# Design review: a minibinder against a 2Fe-2S ferredoxin-type protein

The target is a 2Fe-2S ferredoxin-type domain-containing protein from Pseudomonadota. Its site combines a cysteine-rich loop, a helical stretch of acidic and hydrophobic residues, and the C-terminus.

Target sequence: MTTIHFQSPSGEVTTLKGVVGQSIMELATSNGVSAIEADCGGACACATCHVIVDQSWTERLPAPGVMERDMLDFVAEPTSTSRLSCQLHITDDHDGLLLHLPSKQS

Starting binder, 86 residues: SRKRRRLFRRLLRKAHRVLKKYFGISYSDEEMEEIGRLFEEEMPDKSPRRIAKIIFTILYQFKQKNGRDPTPEEAARELVRKYLNR

Predicted structure:
């Protein structure tokens, strides 16, 4: 079980427990985190699963792959730590991961 | 504006390239221009980046649901149904 924190723009934090191998998007959507839109069902095709990785965690995540980098060009408010949550798969090293939800996905 | 139109055209080309590369969704230049025109017409208050993202999403979702690429007119109808409540 790996604990993941989702912080809204208002500062409200939703804390969920996920399993190794599950994507962050799957965890969020199955638990009703409405700020993450899974319009494409996790195929990384719509860039609506945008999350912003807290600065304290950026070095602990694998670099985005080519498809994710291509799709990040379409997120509404990109930052240097923006990721697509459908491409982030939970590992044991992610316990306590803090993700910021963008104010808008589109 | 000329700057906005240039940006939108560039984003449409990029969206088409990604759709083709990863999802097999391919259009002629004329079809992509028509899609861009129809979507821009329906969303005059949205930025080029947001319109391009919505185009991407609708084209992908249509293909997943129906097993084929939508015509420009079908894509525009999906836009109205899903995003504009009209």
């Amino acid at each position: 079980m790996t604990t993941i924190h989702f912080q809204s723009p208002s500062g409200e934090v939703t804390t969920l427990k996920g399993v190794v191998g599950q994507s962050i998007m799957e965890l969020a959507t199955s638990n009703g985190v409405s700020a993450i839109e899974a319009d494409c069902g996790g195929a990384c095709a719509c860039a609506t699963c945008h999350v912003i990785v807290d600065q304290s965690w950026t070095e602990r995540l694998p670099a985005p792959g080519v498809m994710e980098r291509d799709m990040l060009d379409f997120v509404a408010e990109p930052t240097s730590t923006s990721r697509l949550s459908c491409q982030l798969h939970i590992t044991d090293d992610h316990d306590g991961l803090l993700l910021h939800l963008p104010s808008k996905q589109s | 504006s000329r700057k906005r139109r240039r940006l939108f055209r560039r984003l449409l080309r990029k969206a088409h390239r990604v759709l083709k590369k990863y999802f097999g969704i391919s259009y002629s230049d004329e079809e992509m221009e028509e899609i861009g025109r129809l979507f821009e017409e329906e969303m005059p208050d949205k930025s080029p980046r947001r319109i391009a993202k919505i185009i991407f999403t609708i084209l992908y979702q249509f293909k997943q649901k129906n097993g084929r690429d939508p015509t420009p007119e079908e894509a525009a109808r999906e836009l109205v149904r899903k995003y504009l409540n009209r």

All structures and effects on binding here are a prediction model's best guesses, not measurements. At the start, binder helix 1 lies against target M67, D70, D73 and F74, while helix 3 spans F74, the loop from D39 to T48, and S106. Each variant is made from the best design so far, called the parent. Edited residues always belong to the binder.

1. The edits are K14->E, A15->L, K21->Y and Y83->K. In the parent, K14 forms a salt bridge with target D73, K14 and A15 touch target F74, and the other two only graze the site. After these edits, predicted affinity is lower, and they are dropped. No reliable pose emerges, so repulsion between E14 and target D73 is only a possible cause.

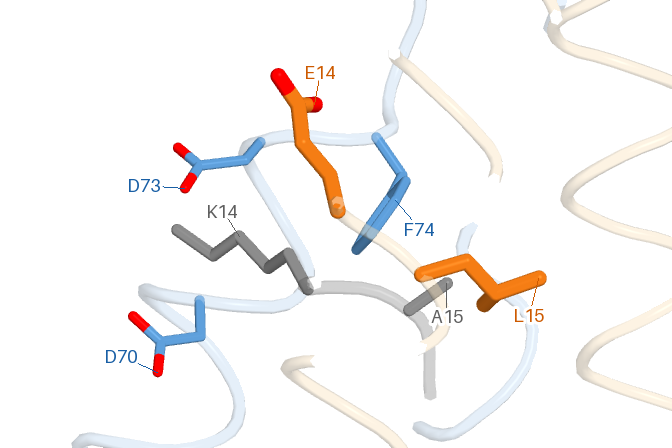
K14->E and A15->L near target D70, D73 and F74, with old side chains gray, new ones orange and target residues blue. Here and below, any dashes link polar atoms that lie close in one sampled model; the text counts only contacts that most of the models share.

2. This variant combines K14->H, Y22->K, F56->Y and Q61->Y. K14 pairs with target D73, Y22 hydrogen-bonds to target D70, F56 rests on target A45, M71 and F74, and Q61 bonds to the target's D39 backbone. The predicted change in binding is a decrease, and the parent stays. The binder's placement is uncertain, and no single edit can be blamed.

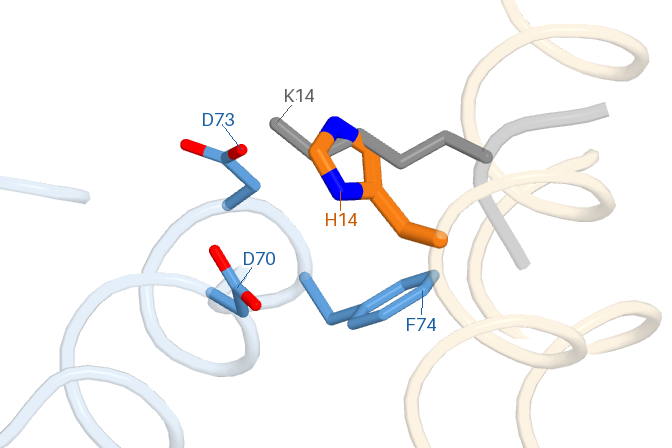
K14->H beside target D70, D73 and F74.

3. T57->V replaces the hydroxyl of a threonine lying against target C46 with a methyl. The variant is a comparable predicted hit to the parent and is not kept. Valine makes no lasting contact, which suggests that the threonine's contact contributes little.

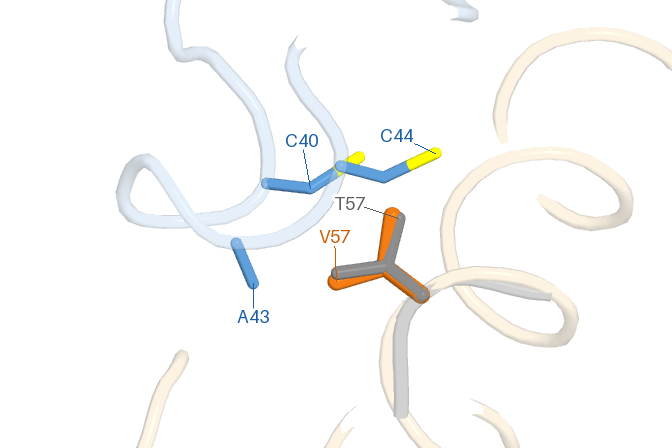
T57->V near target C40, A43 and C44, with the old binder laid onto the new pose.

4. A52->I enlarges a helix 3 alanine that only just reaches target F74. Incorporating it is predicted to boost affinity greatly, and this variant becomes the parent. I52 packs against target F74, as binder L11 now does, and binder R49 gains hydrogen bonds to the target backbone at F74 and V75. Isoleucine probably fills a gap beside the aromatic ring and helps seat its neighbours.

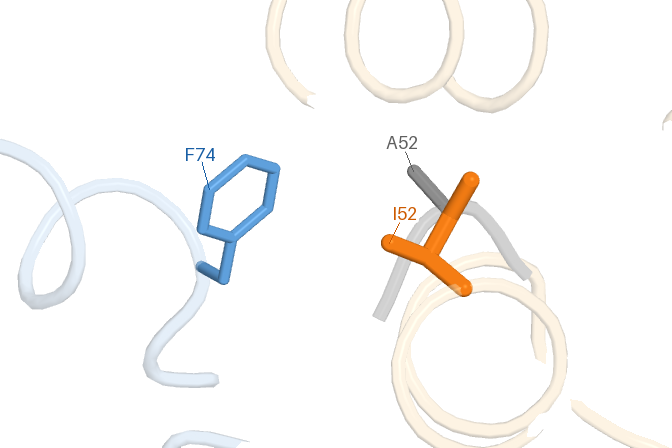
A52->I beside target F74.

5. The edits are A15->I, R49->L, K53->N and Q61->N. A15 touches target F74, and the others bond to target backbone: R49 at D73 to V75, K53 at A47 and Q105, and Q61 at D39. Following these edits, the modelled complex is about equally stable, so the parent stays. I15 reaches target M71, L49 lies on target F74 and A76, and N53 bonds to the F74 backbone. These contacts may offset the lost hydrogen bonds.

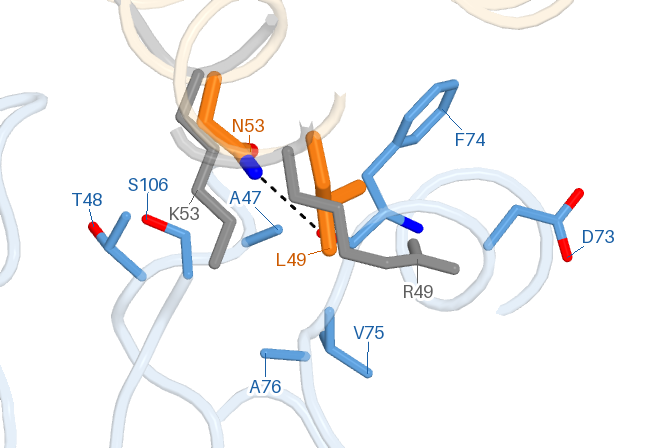
R49->L and K53->N with target A47, T48, D73 to A76 and S106.

6. This variant carries K14->M, K21->R, R50->E and I52->V. K14 and I52 touch target F74, while K21 and R50 form salt bridges with target D70 and E37, respectively. The predicted interaction suffers badly, and the edits are dropped. Both bridges disappear, as do binder R49's bonds to target F74 and V75. Valine still touches F74 but may fill the space less well, and the target's acidic loop may repel E50.

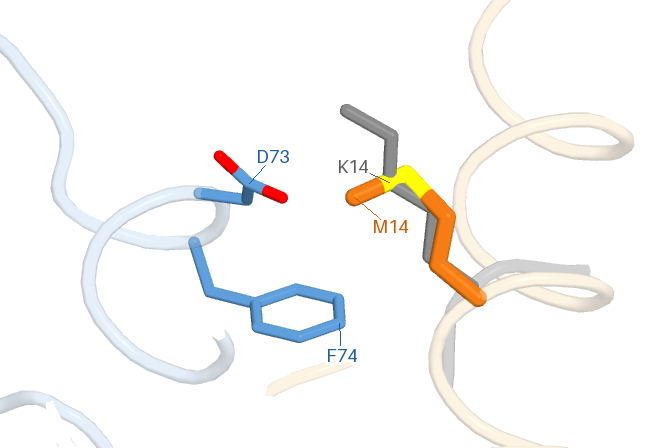
K14->M beside target D73 and F74.

7. The edits are L11->K, K14->E, R50->Y and K53->R. L11 and K14 flank target F74, R50 pairs with target E37, and K53 bonds to target A47 and Q105. After these edits, computed affinity is lower, and the parent stands. K11 only skims target F74, Y50 loses the salt bridge, and R53 keeps the Q105 bond but not the A47 bond. Thinner cover on the ring and an acid near target D73 are plausible costs.

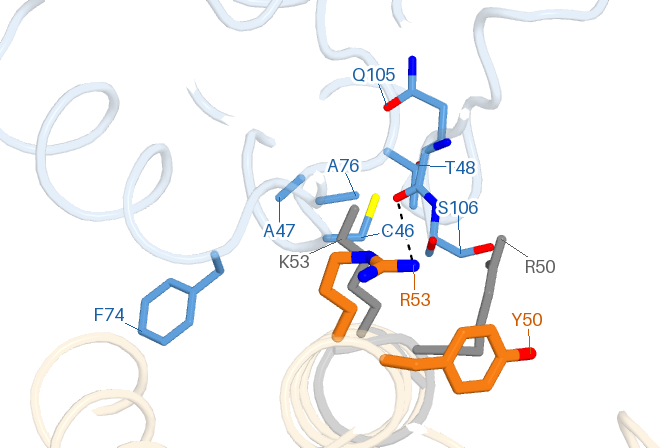
K53->R and R50->Y near target A47, T48, F74, Q105 and S106.

8. This variant combines K21->V, R49->Y, K53->N and Y60->M. K21 pairs with target D70, R49 and K53 bond to target backbone, and Y60 covers target A43 and A45. The predicted change in binding is an increase, and all four edits carry forward. Y49 lies across target F74, V75, A76 and S106, and N53 bonds to the target backbone at A47 and F74. V21 loses contact and M60 keeps only A45, so the broad ring and short amide are the likelier contributors, though neither is tested alone.

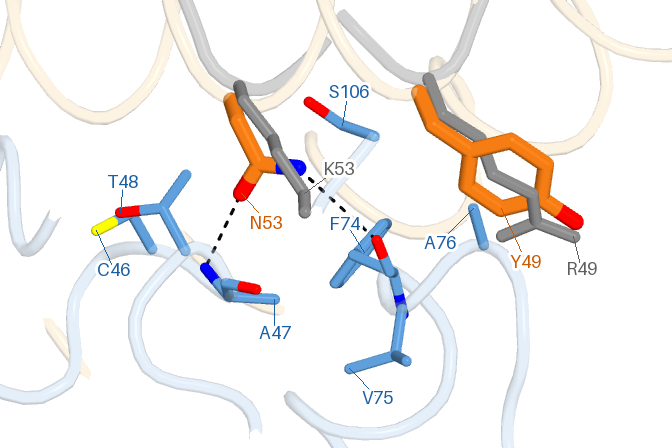
R49->Y and K53->N with target A47, T48, F74 to A76 and S106.

9. V18->Y and T57->K alter residues touching target F74 and D39, respectively. The result is a comparable predicted hit, and the parent stays. Y18 bonds to the target's C44 backbone and meets its M67, D70, M71 and F74, while K57 stays against D39. Binder Y22, F23 and N53 each give up some contact, so the tyrosine may gain at its neighbours' expense.

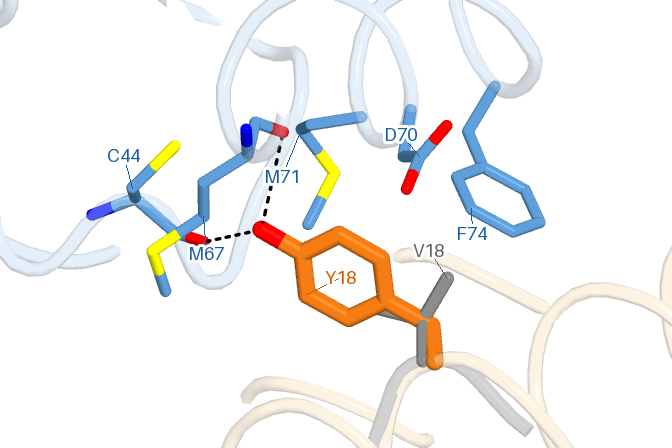
V18->Y among target C44, M67, D70, M71 and F74.

10. The edits are F23->V, N53->I, M60->W and Q61->T. F23 touches target C44, A45, M67 and M71, M60 touches target A45, and N53 and Q61 bond to target backbone. Incorporating the set is expected to reduce affinity, and it is dropped. V23 and T61 lose contact, and the I53 side chain packs but cannot hydrogen-bond. These losses probably outweigh W60's added reach to target A43.

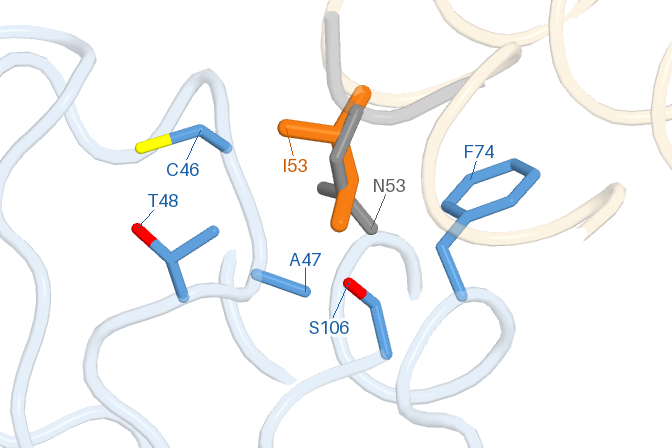
N53->I near target C46, A47, T48, F74 and S106.

11. This variant carries R17->K, Y22->F, R50->P and T57->V. R17 and Y22 make polar contacts with target D70, R50 pairs with target E37, and T57 touches target D39. Following these edits, the complex is predicted to be far less stable, and the parent stays. There is no trustworthy pose to inspect. Removing the Y22 hydroxyl and putting proline at this point in helix 3 are both suspects.

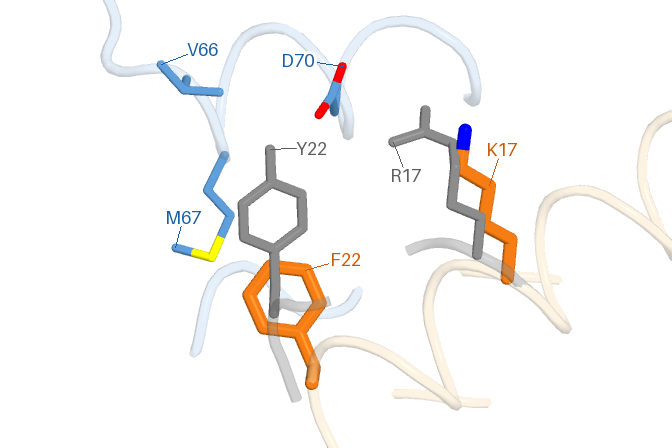
Y22->F and R17->K near target V66, M67 and D70, with the variant laid onto the parent's pose.

12. L11->Y changes a helix 1 leucine resting on target F74. The modelled interaction suffers severely, and leucine is retained. Tyrosine still touches F74, and binder R50 even gains a salt bridge with target D39, so the contacts do not explain the result. The larger, more polar ring may fit poorly here.

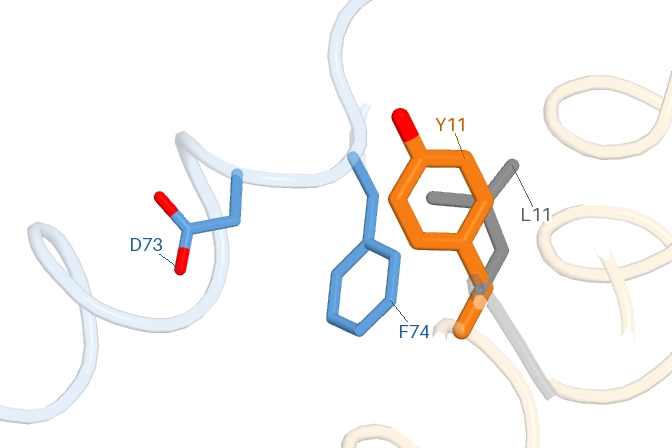
L11->Y beside target D73 and F74.

13. The edits are A15->I, Y49->N, N53->Y and M60->V. A15, Y49 and N53 all engage target F74, and M60 touches target A45. After these edits, predicted affinity is far lower, and none is kept. N49 trades broad packing for a bond to the target's F74 backbone, Y53 loses the asparagine's backbone bonds, and V60 falls out of contact. I15 is also present in the neutral variant 5, so the helix 3 edits are the likelier cause.

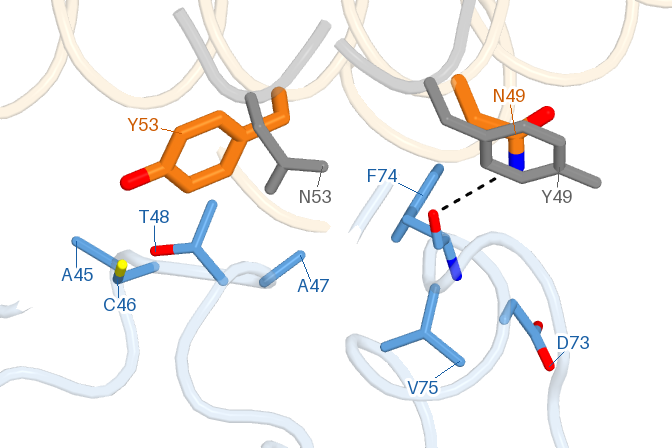
N53->Y and Y49->N with target A45 to T48 and D73 to V75.

14. R50->G removes a side chain that pairs with target E37 and hydrogen-bonds to target S106. The predicted change in binding is essentially none, and the parent stays. Glycine merely brushes S106, and binder Y49 also loses its contact there. The arginine's polar contacts apparently add little, perhaps because water competes for them.

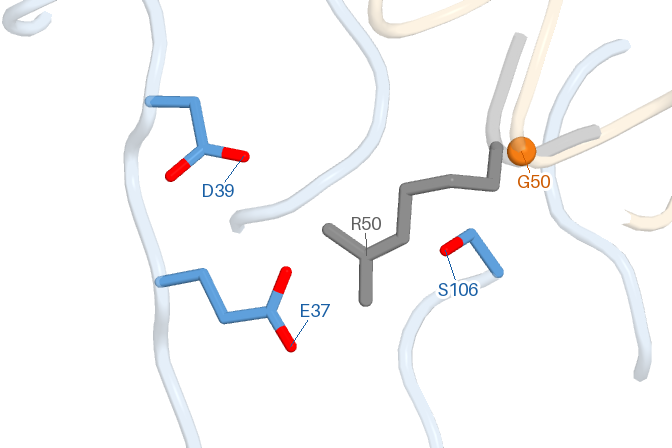
R50->G near target E37, D39 and S106.

15. T57->P places proline in helix 3, where threonine now touches target D39. The variant is a comparable hit in the prediction and is not adopted. Proline keeps that contact, while binder R50 exchanges its bond to target S106 for a salt bridge with D39. Proline usually strains a helix, and the contacts do not show why it is tolerated here.

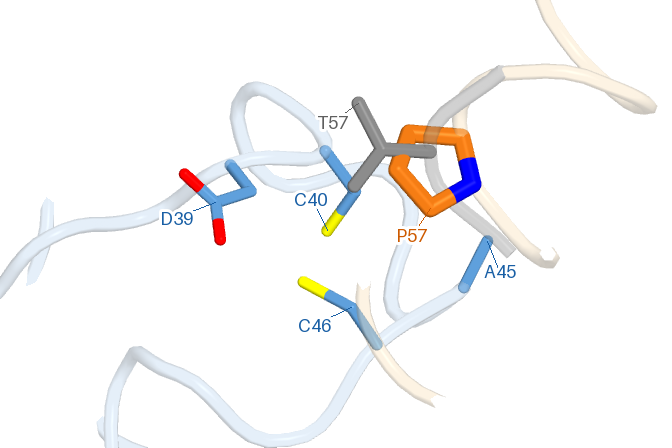
T57->P near target D39, C40, A45 and C46.

16. This variant pairs F56->M with M60->Y. F56 touches target A45, C46, M71 and F74, and M60 touches target A45. Incorporating both is predicted to boost affinity, and they carry forward. M56 keeps target M71 and F74, while the restored Y60 covers target A43 and A45. Flexible methionine may suit the target helix while tyrosine covers the loop, but their contributions cannot be separated.

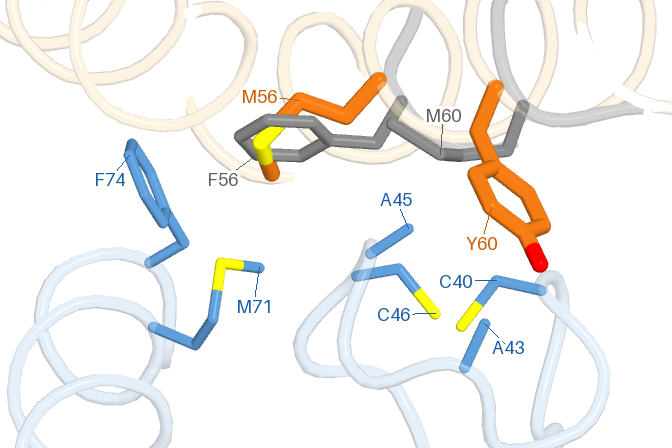
F56->M and M60->Y with target A43, A45, C46, M71 and F74.

17. The edits are L11->A, F23->Q, Y49->A and Y83->I. L11 and Y49 lie against target F74, F23 rests on target A45 and M67, and Y83 grazes target D39. Following these edits, the computed complex is much less stable, and the parent stands. The new residues make glancing contact at most, and binder K14 loses its salt bridge with target D73. Lost hydrophobic packing is the probable cause.

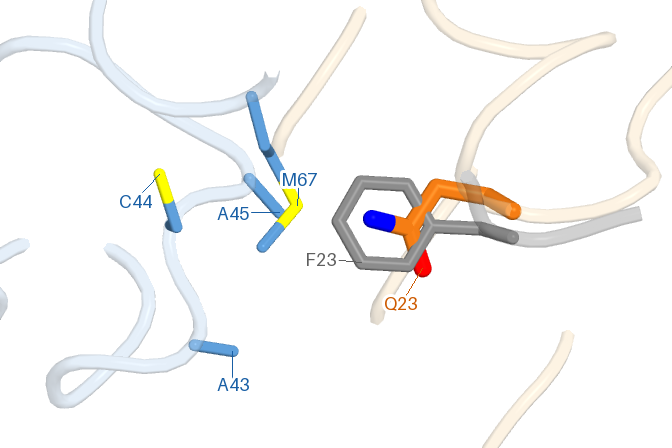
F23->Q near target A43, C44, A45 and M67.

18. T57->F puts an aromatic ring where threonine touches target D39. The predicted interaction suffers, and the edit is dropped. F57 reaches target C40 as well, but binder Q61 loses its bond to the D39 backbone. Since valine and proline are tolerated, the ring's bulk may be crowding the loop.

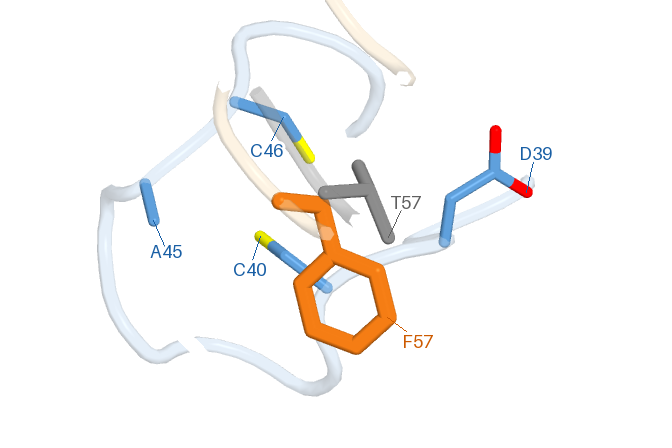
T57->F near target D39, C40, A45 and C46.

19. K63->R alters a helix 3 lysine with no persistent target contact. After this edit, predicted affinity is about the same, and the parent stays. Arginine also remains clear of the target and keeps the charge, which probably explains the lack of effect.

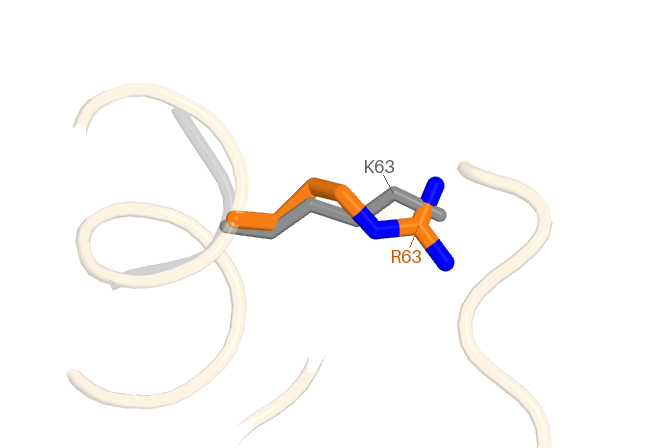
K63->R, with no target residue close enough to be drawn.

The best design overall is variant 16, which has a confidently modelled interface and is predicted to bind far better than the start. Its net edits are K21->V, R49->Y, A52->I, K53->N and F56->M.

Final binder: SRKRRRLFRRLLRKAHRVLKVYFGISYSDEEMEEIGRLFEEEMPDKSPYRIINIIMTILYQFKQKNGRDPTPEEAARELVRKYLNR

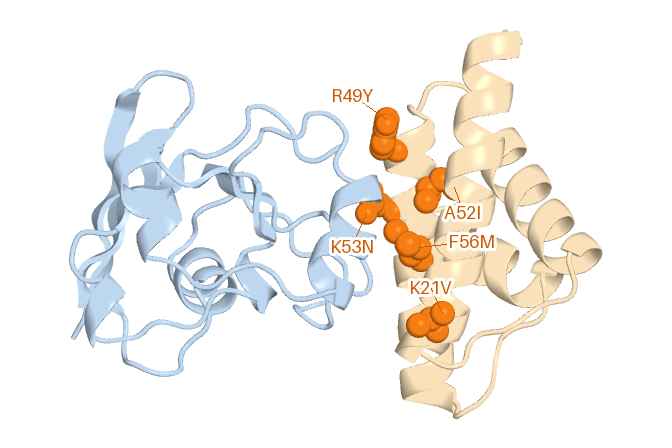
The final complex, with the target pale blue, the binder pale orange and side chains that differ from the start as orange spheres.

The predictions chiefly favor a close-fitting hydrophobic pocket around target F74, built from binder L11, A15, V18, Y49, I52 and M56. The clearest evidence is for isoleucine over alanine at 52 and leucine over tyrosine at 11. Grouped edits support an aromatic at 49, a short amide at 53 to bond with target backbone, methionine at 56, and aromatics at 23 and 60 over target A45. Around this core, binder K14, Y22 and Q61 make polar contacts with target D73, D70 and D39, respectively, though none is tested alone.

Binder position 50 tolerates glycine, 57 valine or proline, and 63 arginine, all without predicted gain. The predictions disfavor a bulky ring at 11 or 57. Less certainly, they also disfavor shrinking the side chains at 11, 23, 49 or 52, and placing acids at 14 or 50, opposite the target's own acidic residues.